# Replacements in a minibinder against the major tail protein

The starting design is a helical, 94-residue minibinder modelled against the major tail protein, where it lies across a helix and the neighbouring strands. Every structure and binding effect here is computed, not measured.

Target: MKDYTYTIEVKGKTKKKTVLTFFYKGEKFGTRTSTKPPEAFEAYAVVEEPGQAPGILAVGKIKTCEQNTREMNNFYSRTGRQEKAFTILLK

Starting design: SLKELFKEANEDGSLVSALKKVAKKKGVSVEDLEKIALDFAEKYKNLSTEDFEKEAEKLIKSNKKFSKAELLAILSFAYNLYLFGGSSERRRRQ

A model of the two together, with the target as the first chain:
Amino acid sequence: MKDYTYTIEVKGKTKKKTVLTFFYKGEKFGTRTSTKPPEAFEAYAVVEEPGQAPGILAVGKIKTCEQNTREMNNFYSRTGRQEKAFTILLK
Amino acid sequence: SLKELFKEANEDGSLVSALKKVAKKKGVSVEDLEKIALDFAEKYKNLSTEDFEKEAEKLIKSNKKFSKAELLAILSFAYNLYLFGGSSERRRRQ
């Protein structure tokens, strides 16, 4: 999705943490912090709803994000909710 | 603390798979746990995010049916639903 961007930063001197920040159309909508190095992150999943800012469903390995996306879309469909989830690759 | 746990990167699991593990351990259906999460999110839909988290912490301290880890799985699902669904942007702004 060309409207989604992100940054990845390593912060800290002794206990380094990876901080991911996510933007939709230039506006920050989520942040995540992990002790894993930046190379551990391959994708993220977002939740969209019409007329709403998106949110972060998951961030990490491609398979984990795709599993979350599939399972939550199943939940949204079964319960009649309007949310839809998508997986986006980190480059 | 609890706020940080809800925002921590989900690197090795999914919201539903975490519920499946609790369901198996407790001998209940995943749908029962999803309902608990939905009911919690609906009950507190009008709270600010900070107050929602305070109610989640109260449940963790008072609930005797589930362990803290099990409640965190349920409440992570609830928090996701609280942030989205219907007019959820208004809730996130409050």

The binder's first helix and following loop sit near target R32, K36 and N68. Binder helices 2, 3 and 5 meet the target helix carrying E71, M72 and F75, while the binder's tail reaches target Q52 and A53. Each mutant is made from and compared with the working design, the best so far.

## E11L

Binder loop residue E11 hydrogen-bonds to target S34, forms a salt bridge with K36 and touches F41. Does E11L strengthen predicted binding?

Prediction: No, binding stays about the same, and E11 remains. Leucine contacts target K36, F41 and G60, and its backbone bonds to T64, perhaps offsetting the lost polar contacts.

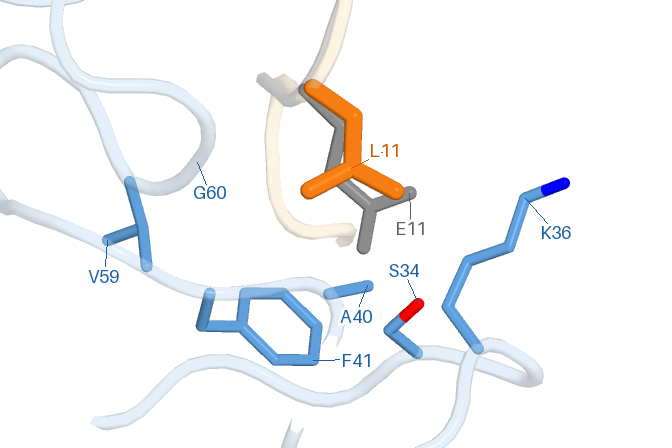
E11L near target S34, K36 and F41, with the old side chain gray, the new one orange and target residues blue. Each close-up shows one of several predicted models, with close polar atoms joined by dashes; only those that persist from model to model count as bonds in the text.

## R92L

In binder helix 6, R92 hydrogen-bonds to the backbone of target A53. What verdict would you give R92L?

Prediction: Neutral; binding is flat, so R92 stays. Leucine rests on target F29 while binder R91 takes over the A53 bond, which may compensate.

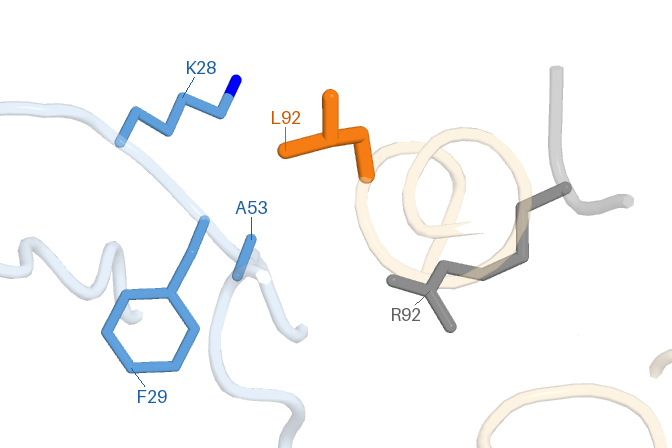
R92L near target K28, F29 and A53.

## F77I

F77, in binder helix 5, lies against target M72 and F75. Is modelled binding preserved in the F77I mutant?

Prediction: No, it is greatly reduced, and F77 stays. No reliable bound arrangement emerges. Shorter, branched isoleucine probably cannot supply the ring's broad nonpolar surface.

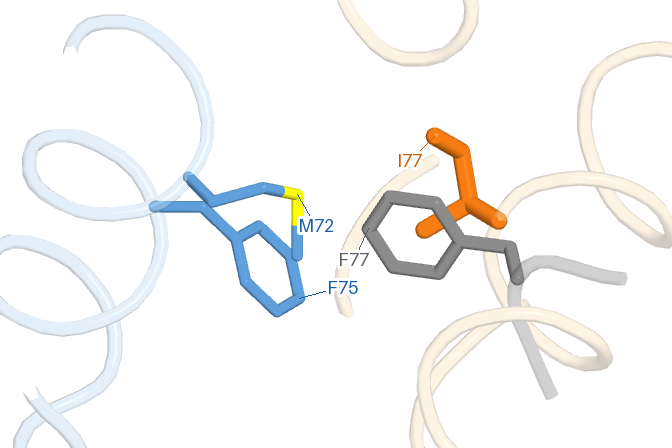
F77I near target M72 and F75.

## L15I, F77Y and S87A

In binder helix 2, L15 touches target L57 and M72, and its backbone bonds to N68. Binder F77 meets target M72 and F75, while loop residue S87 grazes target Q52. What is the outcome of these replacements?

Prediction: A large reduction in binding, and none is kept. The binder cannot be placed with confidence. Altered branching at 15 or a hydroxyl at 77 could disturb packing, but their effects cannot be separated.

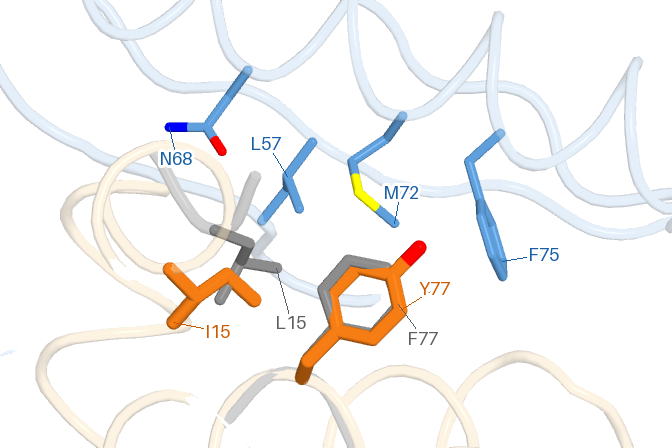
F77Y and L15I with target L57, N68, M72 and F75.

## K7Y, N10S and S17G

In binder helix 1, K7's backbone bonds to target R32, and N10 touches target A58. S17, in helix 2, skims target Q67 and E71. Is predicted binding impaired by this combination?

Prediction: Not at all; it is greatly enhanced, and this mutant becomes the working design. Y7 lies against target R32. S10 keeps the A58 contact and adds hydrogen bonds with N68 and L57's backbone, while G17 hardly touches E71. The new contacts may help, though no single replacement can be credited.

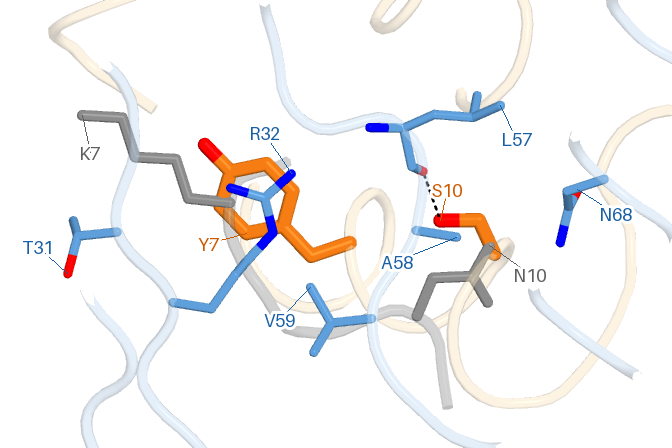
N10S and K7Y near target R32, L57, A58 and N68.

## N80P

N80, in binder helix 5, only brushes target L57. Does N80P strengthen modelled binding?

Prediction: Yes, it does, and P80 is carried forward. Proline makes no lasting target contact, but binder F6 now meets target L57, and binder E11 regains its bond to target S34. The benefit may be indirect, through a change in helix shape.

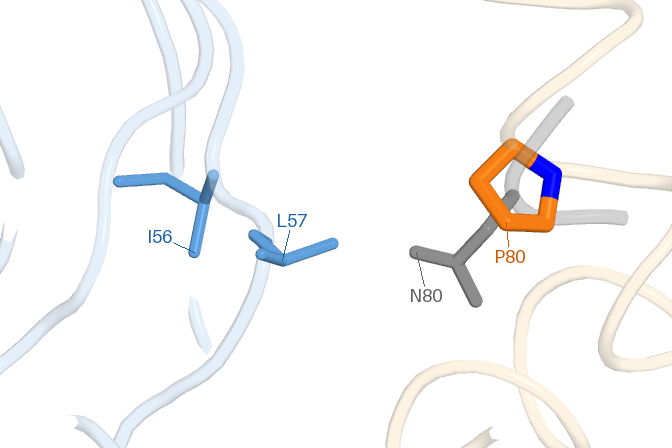
N80P near target I56 and L57.

## L38Y

L38, in binder helix 3, rests against target F75, T79 and R81. What verdict would you give L38Y?

Prediction: Neutral; binding is level, and L38 stays. Tyrosine keeps the F75 and R81 contacts, suggesting room for another bulky side chain.

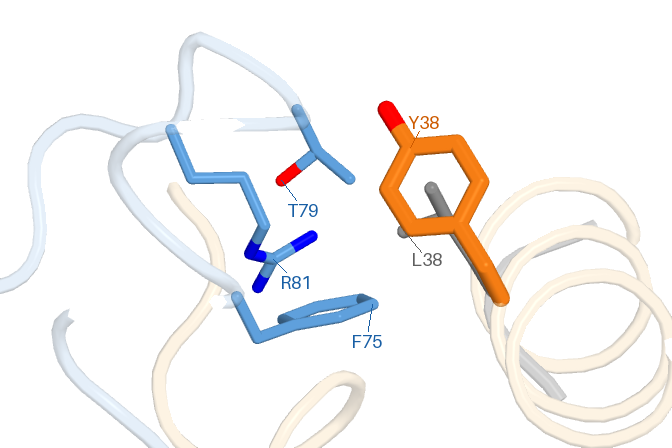
L38Y near target F75, T79 and R81.

## S14N

Binder loop residue S14 hydrogen-bonds to target Q67 and E71. Is computed binding preserved in the S14N mutant?

Prediction: No, it is reduced, so serine stays. Asparagine makes neither bond, and binder S10 loses its bonds to target L57 and N68. The larger side chain probably fits poorly here.

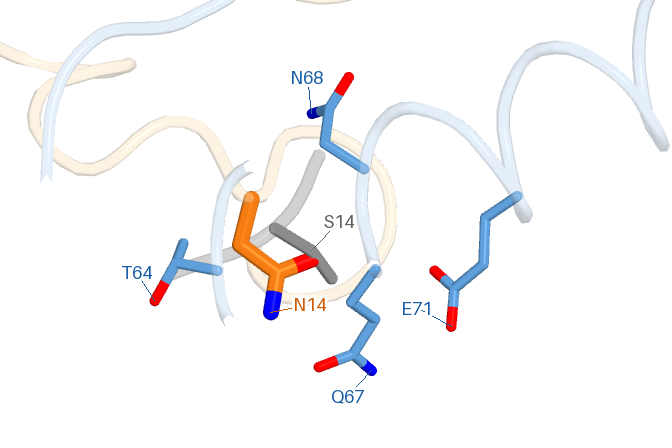
S14N near target T64, Q67, N68 and E71.

## E31Q, F84Y and R90Y

Binder E31 (helix 3) grazes target R78, F84 (helix 5) lies on target V47 and G55, and R90 (helix 6) has no regular partner. What is the outcome of this trio?

Prediction: No meaningful shift in binding, and none is adopted. Y84 keeps both contacts and bonds to target I56's backbone, while Q31 and Y90 remain peripheral. The site appears to accommodate either ring.

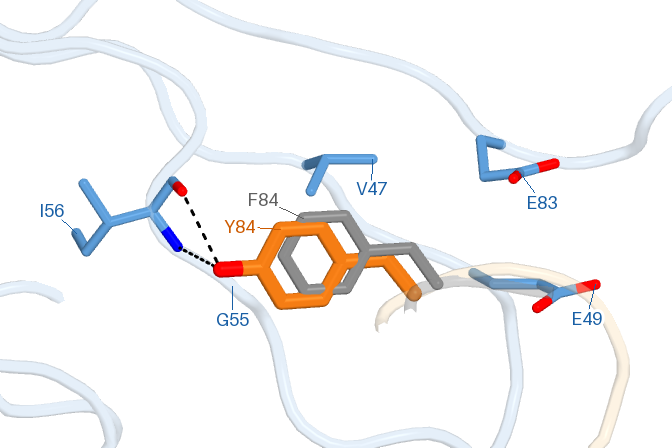
F84Y near target V47, G55 and I56.

## S14L

Binder S14 touches target Q67 and hydrogen-bonds to it and to E71. Is predicted binding impaired by S14L?

Prediction: Yes, it is impaired, and S14 remains. Leucine has no side-chain hydrogen bond to offer and only skims target N68. Together with S14N, this suggests that small size and a well-placed hydroxyl suit the position.

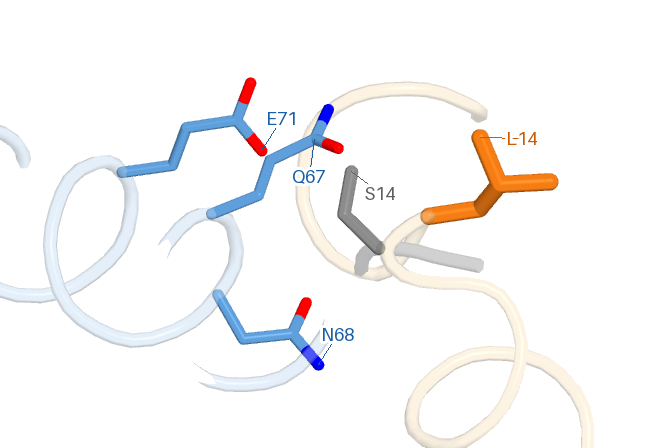
S14L near target Q67, N68 and E71.

## E34Y

E34, in binder helix 3, touches target F75 and forms a salt bridge with R78. Does E34Y strengthen computed binding?

Prediction: No, binding gets much weaker, so E34 stays. Tyrosine still meets F75, but the salt bridge disappears, as does binder L15's contact with target M72. The charge pair is probably important, although added bulk may also hurt.

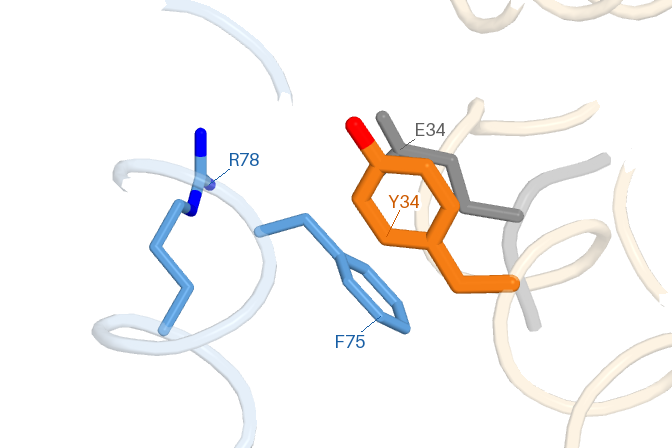
E34Y near target F75 and R78.

## L38M

Binder L38 contacts target F75, T79 and R81. What verdict would you give L38M?

Prediction: Neutral; binding hardly moves, and leucine is retained. Methionine reaches F75 and T79, and its similar nonpolar character probably makes it an adequate substitute.

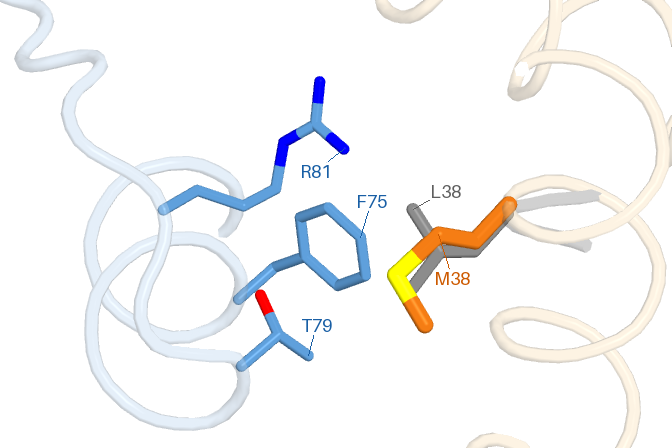
L38M near target F75, T79 and R81.

## G85R

Binder loop residue G85 makes only glancing contact with target E49, R81 and E83. Is modelled binding preserved in the G85R mutant?

Prediction: Yes, essentially preserved, and the working design keeps glycine. Arginine lies against target R81, where repulsion between like charges may cancel any gain from packing.

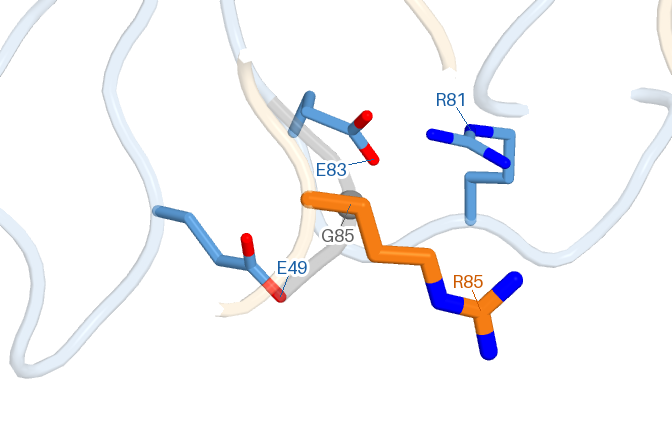
G85R near target E49, R81 and E83.

## F84K

The ring of binder F84 covers target strand residues V47 and G55. What is the outcome of F84K?

Prediction: A large reduction in binding, so F84 stays. Lysine finds no stable partner, the binder shifts, and its distant F6 and S10 lose contacts. A flexible, charged chain probably cannot hold this nonpolar patch.

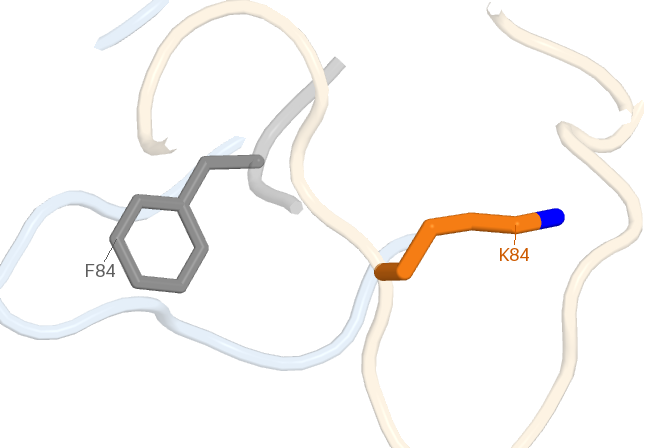
Close-up of F84K in the binder.

## E11Y, L38S and F84H

Binder E11 meets target S34, K36 and F41; L38 meets target F75, T79 and R81; and F84 meets target V47 and G55. Is predicted binding impaired by these replacements?

Prediction: Yes, it is impaired, and all are dropped. Y11 packs broadly and bonds to target A40's backbone, H84 touches V47, P54 and G55, and S38 scarcely reaches F75. Lost packing at 38 may contribute, but that replacement is not tested alone.

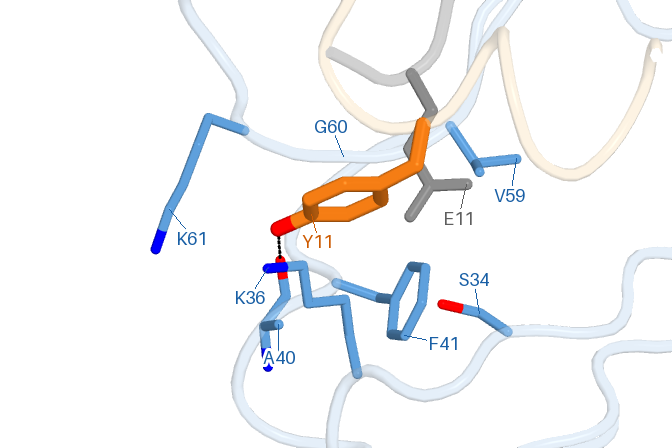
E11Y near target K36, A40, F41, V59 and G60.

## S76A

S76, in binder helix 5, has no persistent contact with the target. Does S76A strengthen predicted binding?

Prediction: Yes, it does, and A76 is kept. Alanine has no regular target partner either, so contacts do not explain the gain. Its preference for helices may stabilize the binder.

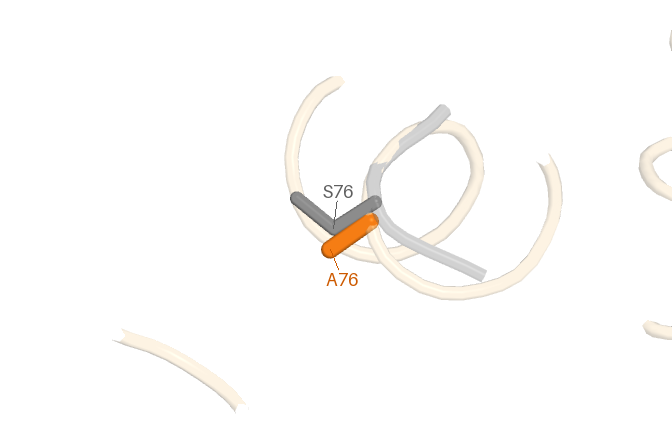
Close-up of S76A in the binder.

## What this target wants from a binder

The best design carries K7Y, N10S, S17G, S76A and N80P, and is predicted to bind far better than the start.

Final design: SLKELFYEASEDGSLVGALKKVAKKKGVSVEDLEKIALDFAEKYKNLSTEDFEKEAEKLIKSNKKFSKAELLAILAFAYPLYLFGGSSERRRRQ

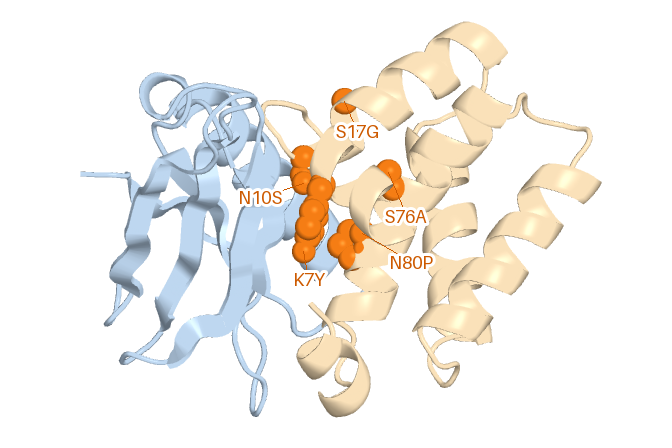
The final complex, with the target pale blue, the binder pale orange and side chains that differ from the start as orange spheres.

The predictions favor aromatic rings on the target's nonpolar patches: phenylalanine at binder position 77 against target M72 and F75, and phenylalanine or perhaps tyrosine at 84 over V47 and G55. They also favor serine at 14 beside target Q67 and E71, and glutamate at 34 opposite R78. Binder position 38 accepts several sizeable, mostly nonpolar side chains, while 11, 85 and 92 tolerate the single replacements tried.

Binder Y7, S10 and G17 are favored as a group, and A76 and P80 improve predicted binding without steady target contacts of their own. The predictions argue against isoleucine at 77, lysine at 84, larger side chains at 14, and trading the charge at 34 for a ring.